Scientist: A phenylalanine among methionines and arginines marks this site on an LTXXQ motif family protein from Sunxiuqinia.

The target is: MKRIQLLLFFLVTSIGTSLAQPGERGQRMSPEERENKMVEALALDETQQAKLKAINENYWESFTELRKEMQAAADNRKELREKMKTNMDKRNQEIRALLTPEQAKKFGEMQKQREDRMEKRRMPHKRGGDKRPGK

The starting minibinder, of 80 residues, is: MENYAAKFTREEASDLLDAAWRFMKNKDEEDDRRFESVVERLKRRYGLTDKQMIDVIFYLYALEGFGFLDPEEIIDELLQ

A model of the two together, with the target as the first chain:
């Protein structure tokens, strides 16, 4: 029953009321396709895949509940940051717990590579001041 | 649930992603102020309430929390 909320959330976001079928950008990725990237990258077996699915379902449920709390209180982005970081850290801890040591090492390397890409995107030196008035 | 970010330009979505990521990562006043500035600009430009903007930010962090999406994939999902 709680999983219905996650599926409905996916359907809304994947349908895209932006409507822009603006040609042929990349295809939208379903929650299952996002999970499959980890399954393939880490060569997860079927038991690990079932555990990962359950972890991800709980993660989305937790975010849905936190979203409702913050919408009711509306005004504290720093509290939002701390609660979301807690949810993210919990998910990562649970994922590591289901992995072999070799899989966990690869998981950590992939996370670091992604963090490095995020840092490089908007380094102040390379980005420059690109807020143009009136554009 | 509506996707309130779907009408953002790609540059706006990219700026929001970068500001939100730094806000989560660095916990300093410059990144706090930058994140607030980006959020307030989007609210004004698109007529969004705080609740609508919180919804966008939560979705963004949920996507980022998967840990395996490239930044461009996150932006694609936000705009779809």
């Amino acid at each position: 029953m709680k999983r219905i909320q996650l599926l409905l959330f996916f359907l809304v976001t994947s349908i895209g009321t932006s409507l822009a079928q603006p040609g042929e950008r990349g295809q939208r990725m379903s929650p299952e396709e996002r999970e499959n990237k980890m399954v393939e990258a880490l060569a997860l077996d079927e038991t690990q895949q079932a555990k990962l699915k359950a972890i991800n379902e709980n993660y989305w449920e937790s975010f849905t509940e936190l979203r409702k709390e913050m919408q009711a209180a509306a005004d504290n982005r720093k509290e939002l940051r701390e609660k979301m970081k807690t949810n993210m850290d919990k998910r990562n801890q649970e994922i590591r717990a289901l992995l072999t040591p070799e899989q966990a090492k690869k998981f950590g390397e992939m996370q670091k590579q992604r963090e490095d890409r995020m840092e490089k995107r908007r380094m102040p030196h390379k980005r420059g001041g690109d807020k143009r008035p009136g554009k | 649930m509506e996707n309130y970010a779907a009408k953002f330009t790609r540059e706006e979505a990219s700026d929001l992603l970068d500001a939100a990521w730094r806000f989560m990562k660095n916990k300093d006043e410059e990144d706090d102020r930058r994140f607030e500035s980006v959020v307030e600009r989007l609210k004004r430009r698109y007529g969004l309430t705080d609740k609508q903007m919180i919804d966008v930010i939560f979705y963004l962090y949920a996507l980022e929390g998967f840990g395996f999406l490239d930044p461009e994939e996150i932006i694609d999902e936000l705009l779809q």

Colleague: Every structure and change in binding here comes from computational prediction, and none from measurement.

Scientist: If the binder takes R to E at position 41 and E to M at position 64, is that candidate worth keeping?

Colleague: Not especially; predicted binding barely changes, so the starting design remains the running best. Position 41 has no steady target contact either way. On binder helix 3, M64 gives up the salt bridge and packing with target R114 but keeps the backbone hydrogen bond, suggesting the charge is dispensable.

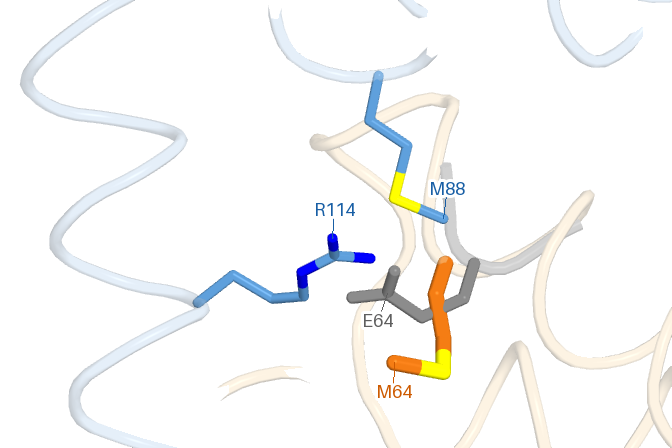
E to M at position 64, old side chain gray and new orange, with target M88 and R114 in blue. Here and below, any dashes link polar atoms that lie close in one sampled model; the description keeps to bonds found in a majority of the models.

Scientist: How does D to Q at position 18, with G to W at position 67, compare with the running best?

Colleague: It matches it closely in predicted affinity and is set aside. On binder helix 1, Q18 trades salt bridges with target R121 and R122 for a hydrogen bond to R121's backbone. W67 lies against target M38, F107, Q111 and R114, losing glycine's hydrogen bond to R114. Gains and losses may cancel.

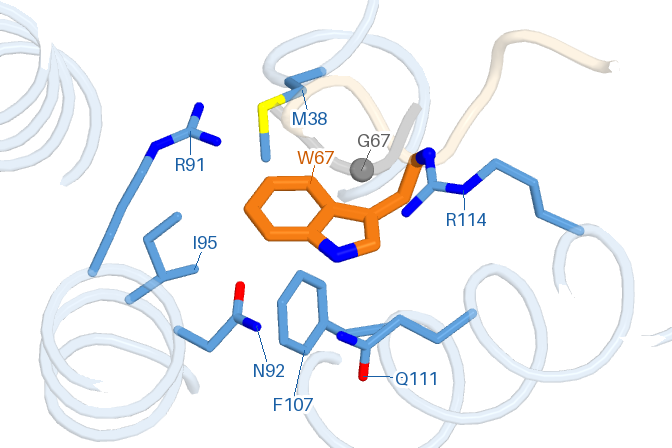
G to W at position 67, with target M38, F107, Q111 and R114.

Scientist: Do D to L at position 32 and D to S at position 70 favour binding or disfavour it?

Colleague: They disfavour it in the prediction. Binder D32, on helix 2, pairs with target K78 and R81, and the loop residue D70 with target R117. Their neutral replacements only graze the target. Losing these salt bridges probably hurts, though neither substitution is isolated.

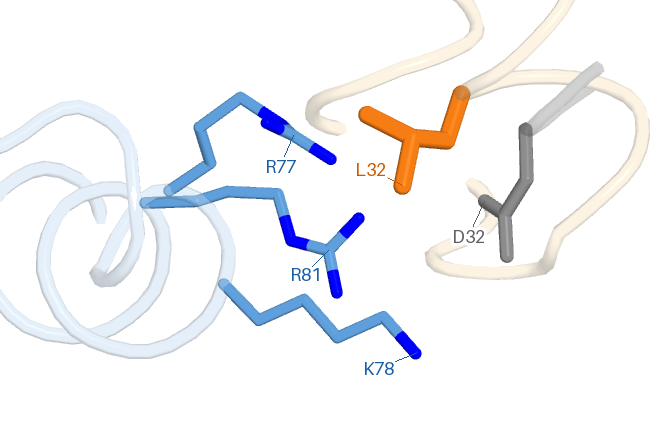
D to L at position 32, with target R77, K78 and R81.

Scientist: Would M to P at position 1 and Y to D at position 59 be worth adopting?

Colleague: Yes, predicted binding improves, and this candidate becomes the running best. Position 1 has no steady contact before or after. On binder helix 3, D59 replaces an unengaged tyrosine and forms salt bridges with target R25, R28 and R67. That charge pairing may help, but proline's share is unknown.

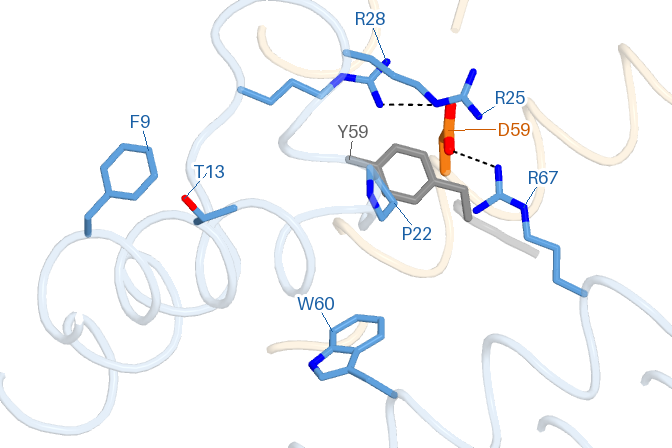
Y to D at position 59, with target R25, R28 and R67.

Scientist: How does a candidate with N to E at position 3, K to R at position 27 and D to Q at position 32 compare?

Colleague: It falls far short of the running best in predicted affinity. The binder loses N3's hydrogen bond to target R28, K27's salt bridge to target E82 and D32's to target R81. No replacement finds a steady partner, so the losses plausibly add up.

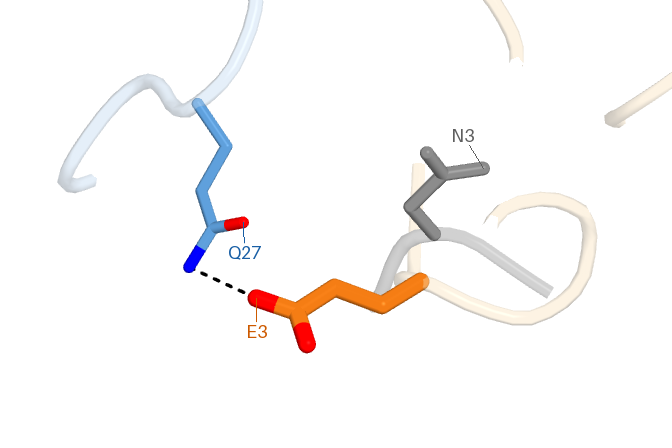
N to E at position 3, with target Q27 and the old binder laid onto the new pose.

Scientist: Is binding favoured by L to V at position 17, R to V at position 22 and E to D at position 30?

Colleague: Neither favoured nor disfavoured, the prediction suggests, so the running best stands. On binder helix 1, the shorter V17 hardly reaches target M118, where leucine rests. V22 still touches target R122 without placing a positive charge beside it, which may compensate. Position 30 has no steady contact either way.

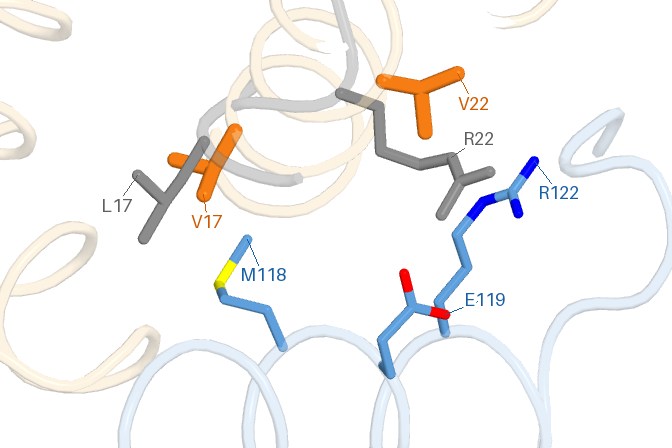
R to V at position 22 and L to V at position 17, with target M118, E119 and R122.

Scientist: Are E to D at position 36, G to F at position 65 and L to Y at position 69 worth keeping?

Colleague: Yes, modelled binding improves, and all three enter the running best. Binder D36 preserves the salt bridge to target R77. F65, on helix 3, keeps glycine's backbone hydrogen bond to target R91 and adds packing against target M84 and M88, whose flexible, nonpolar side chains suit an aromatic ring. In the following loop, Y69 rests on target K37, giving up a backbone hydrogen bond to target R114. The pose also shifts, so no single substitution can take the credit.

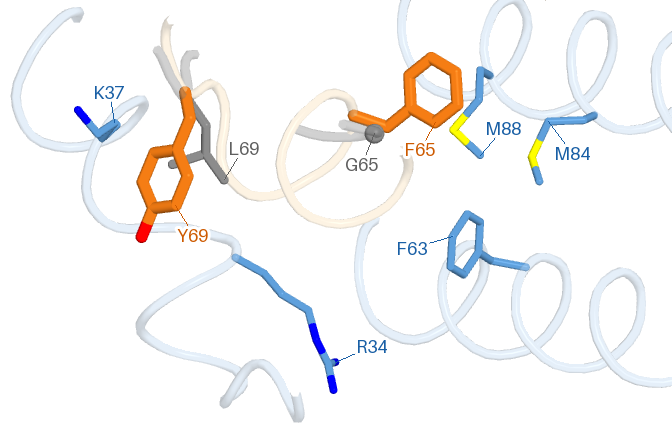
G to F at position 65 and L to Y at position 69, with target K37, M84 and M88.

Scientist: How does reverting P to M at position 1 and D to Y at position 59 compare?

Colleague: Predicted affinity is about level, so P1 and D59 stay. Binder P1 lies against target R25, which methionine only brushes. In this pose D59 touches target Q27 without its earlier salt bridges, while tyrosine touches Q27 and R28. That may explain why the reversal costs so little.

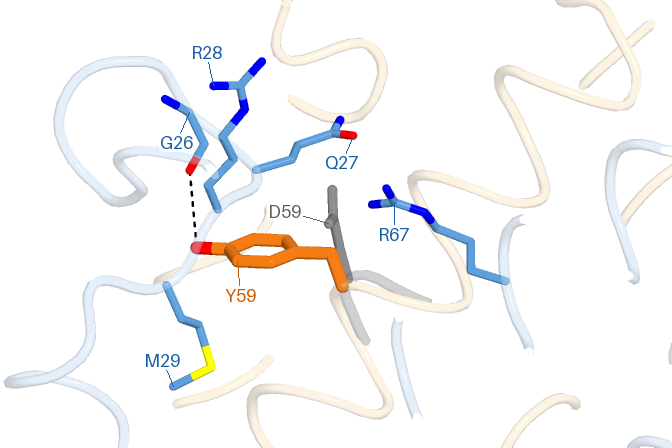
D to Y at position 59, with target Q27, R28 and R67.

Scientist: Do D to S at position 55 and F to S at position 66 favour binding or disfavour it?

Colleague: They strongly disfavour predicted binding. On helix 3, binder F66 nestles among target R34, Y59, W60, F63, M88 and R91; serine retains only R34. S55 loses aspartate's salt bridge to target R25 and hydrogen bond to target Q71, and the pose moves. Emptying an aromatic pocket is a likely cost, alongside those polar losses.

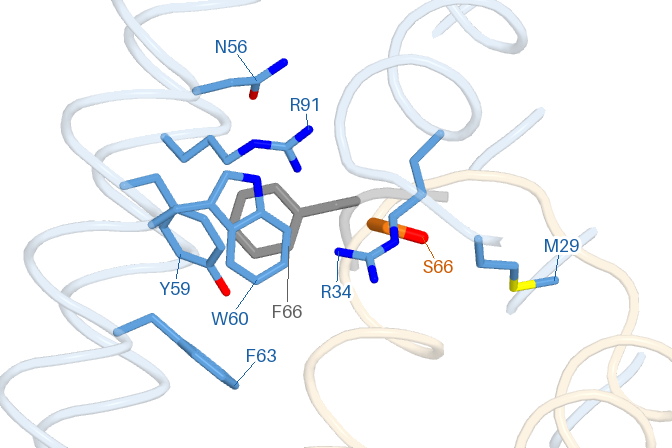
F to S at position 66, with target R34, Y59, W60, F63 and R91.

Scientist: Would you keep R to K at position 41, F to M at position 58 and Y to L at position 61?

Colleague: No, computed binding declines. Binder F58, on helix 3, sits against target F63, L66, R67, M70 and M84; methionine keeps all but L66. L61 retains tyrosine's contact with target F63 and adds M84, while position 41 stays unengaged. These modest changes don't clearly explain the decline.

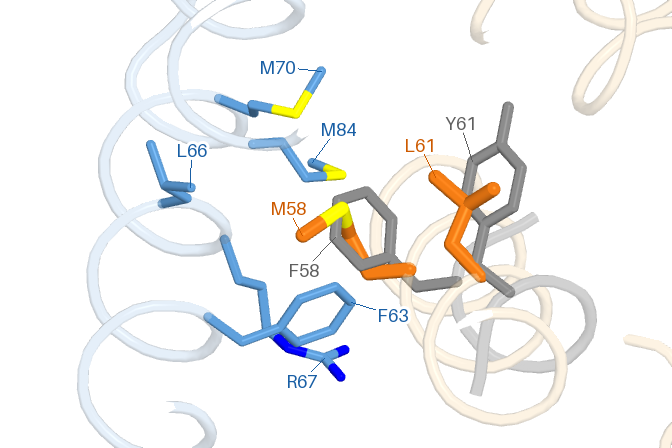
F to M at position 58 and Y to L at position 61, with target F63, L66, M70 and M84.

Scientist: How does F to G at position 23, with F to W at position 65, measure up?

Colleague: It falls short of the running best in modelled affinity. On helix 1, binder F23 lies along target R77 and R81, with a backbone hydrogen bond to R81. Glycine loses all that and may loosen the helix. W65 keeps phenylalanine's contacts and adds target F63, so position 23 looks the likelier cause, though tryptophan's bulk could contribute.

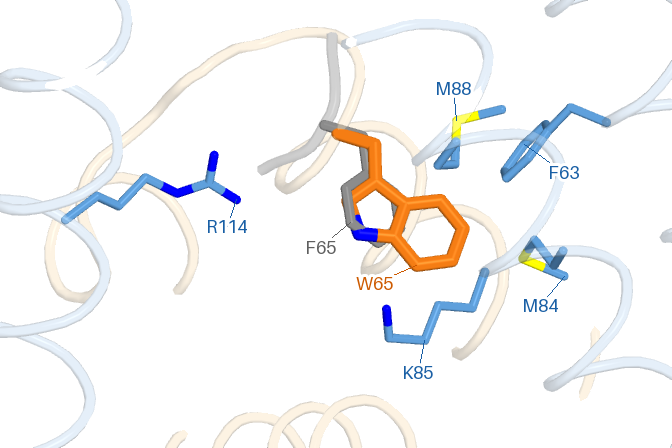
F to W at position 65, with target F63, M84 and M88.

Scientist: What do F to D at position 58 and L to S at position 78 do for binding?

Colleague: They heavily disfavour it in the prediction, which yields no reliable pose to read contacts from. Aspartate would put a charge into the largely nonpolar target pocket that F58 fills, probably a costly exchange. Binder L78, on helix 4, has no steady target contact, but replacing it could affect the fold.

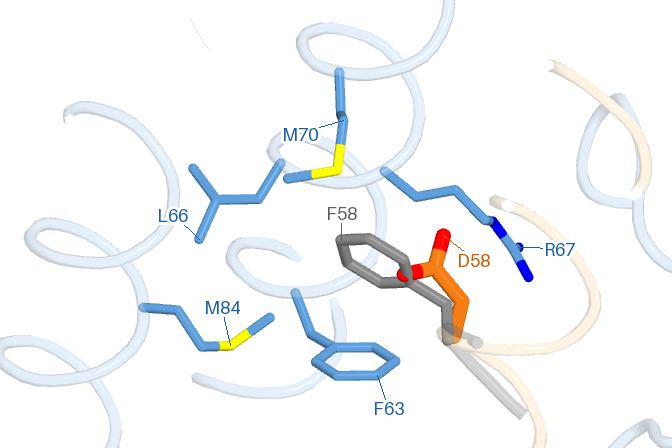
F to D at position 58, laid onto the earlier design's pose, with target F63, L66, M70 and M84.

Scientist: Is a candidate with D to L at position 32 and F to I at position 58 worth adopting?

Colleague: No, predicted binding declines sharply. Binder L32 touches target K78 but cannot form aspartate's salt bridges. In a shifted pose, I58 meets target R67, M70 and L80, losing F63, L66 and M84. A branched side chain may fit this pocket poorly, though the lost charge confounds that reading.

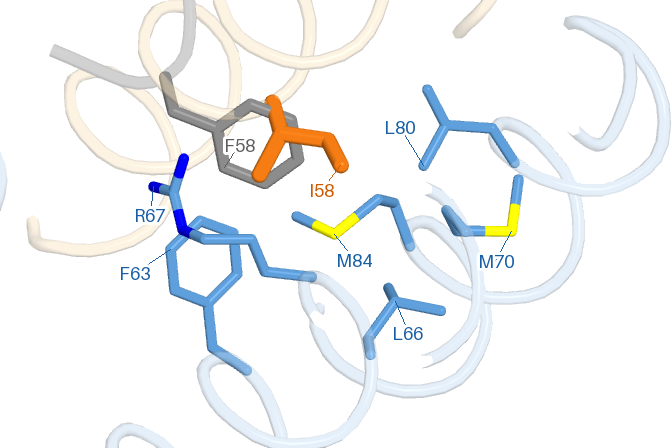
F to I at position 58, with target F63, R67, M70 and L80.

Scientist: How does N to S at position 26, with D to T at position 32, compare?

Colleague: Its expected affinity is below the running best's. The binder's loop residue N26 rests against target R81 and hydrogen bonds to it; serine offers only a backbone hydrogen bond. T32 loses the salt bridges to target K78 and R81. Every candidate neutralising position 32 fares worse, suggesting its charge matters, although it never changes alone.

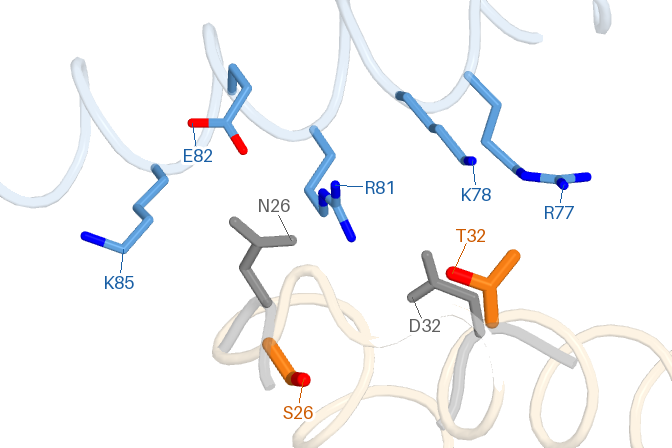
D to T at position 32 and N to S at position 26, with target R77, K78 and R81.

Scientist: Do S to D at position 14, F to M at position 58 and Y to L at position 61 favour binding or disfavour it?

Colleague: Neither, it seems from the prediction, so the running best holds. On binder helix 1, D14 turns a hydrogen bond with target R121 into a salt bridge. M58 now keeps target L66 but loses M70, and L61 again adds target M84. Since that pair fares worse alongside K41, the new salt bridge may be offsetting a cost.

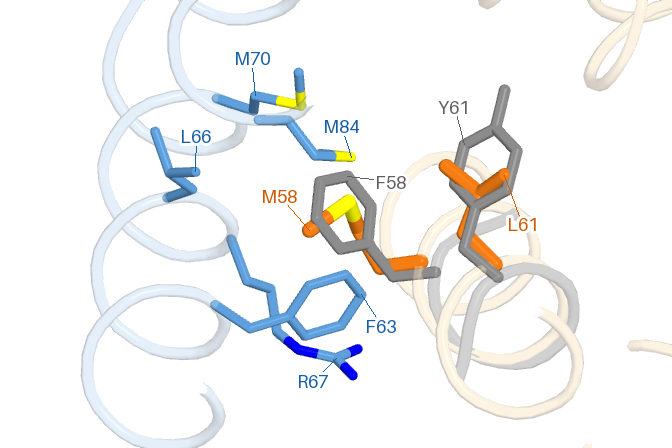
F to M at position 58 and Y to L at position 61, with target F63, L66, R67 and M84.

Scientist: Would F to R at position 23, G to K at position 67 and Y to W at position 69 be worth keeping?

Colleague: No, computed binding drops steeply. Binder R23 loses the ring's contact with target R77 and brings positive charge beside target R81. K67, like glycine, only skims the target, while W69 keeps target K37 and adds M29, R34 and a backbone hydrogen bond to R114. The pose shifts, and binder E29 and D32 lose their salt bridges to target K78. Repulsion plausibly contributes.

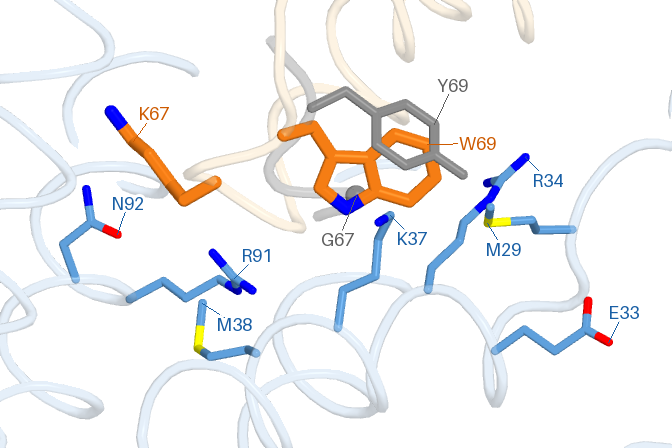
Y to W at position 69 and G to K at position 67, with target M29, R34, K37 and R91.

Scientist: Which design is best overall?

Colleague: The one carrying M to P at position 1, E to D at position 36, Y to D at position 59, G to F at position 65 and L to Y at position 69. Its predicted binding is far better than the start's, and its interface is modelled with confidence.

Its sequence is: PENYAAKFTREEASDLLDAAWRFMKNKDEEDDRRFDSVVERLKRRYGLTDKQMIDVIFDLYALEFFGFYDPEEIIDELLQ

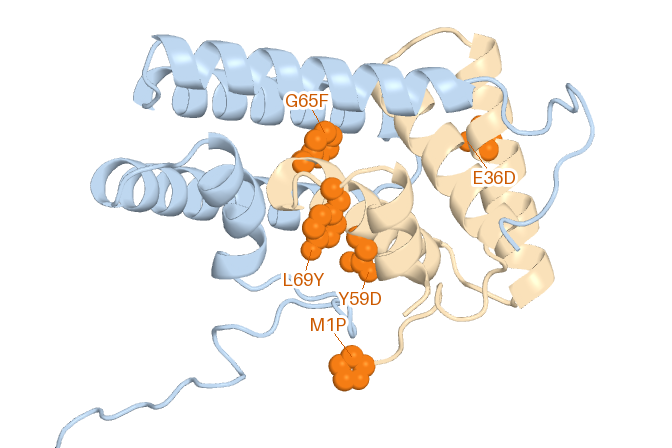
The whole final complex, target pale blue and binder pale orange, with side chains that differ from the start as orange spheres.

Scientist: So what does this target want from a binder?

Colleague: The predictions favour aromatic side chains along binder helix 3: F58 against target F63, L66 and M70, F65 against target M84 and M88, and F66 against target Y59, W60 and F63. Around that core, they favour acids facing the target's positive charges, especially binder D32 at target K78 and R81, and possibly D55 and D70. Binder F23 also appears worth preserving against target R77 and R81.

They argue against neutralising position 32, putting a charge or branched side chain at 58, shrinking 66, or placing glycine or arginine at 23. Binder positions 1, 59 and 64 seem more tolerant. Because the substitutions come in groups, each preference remains an inference.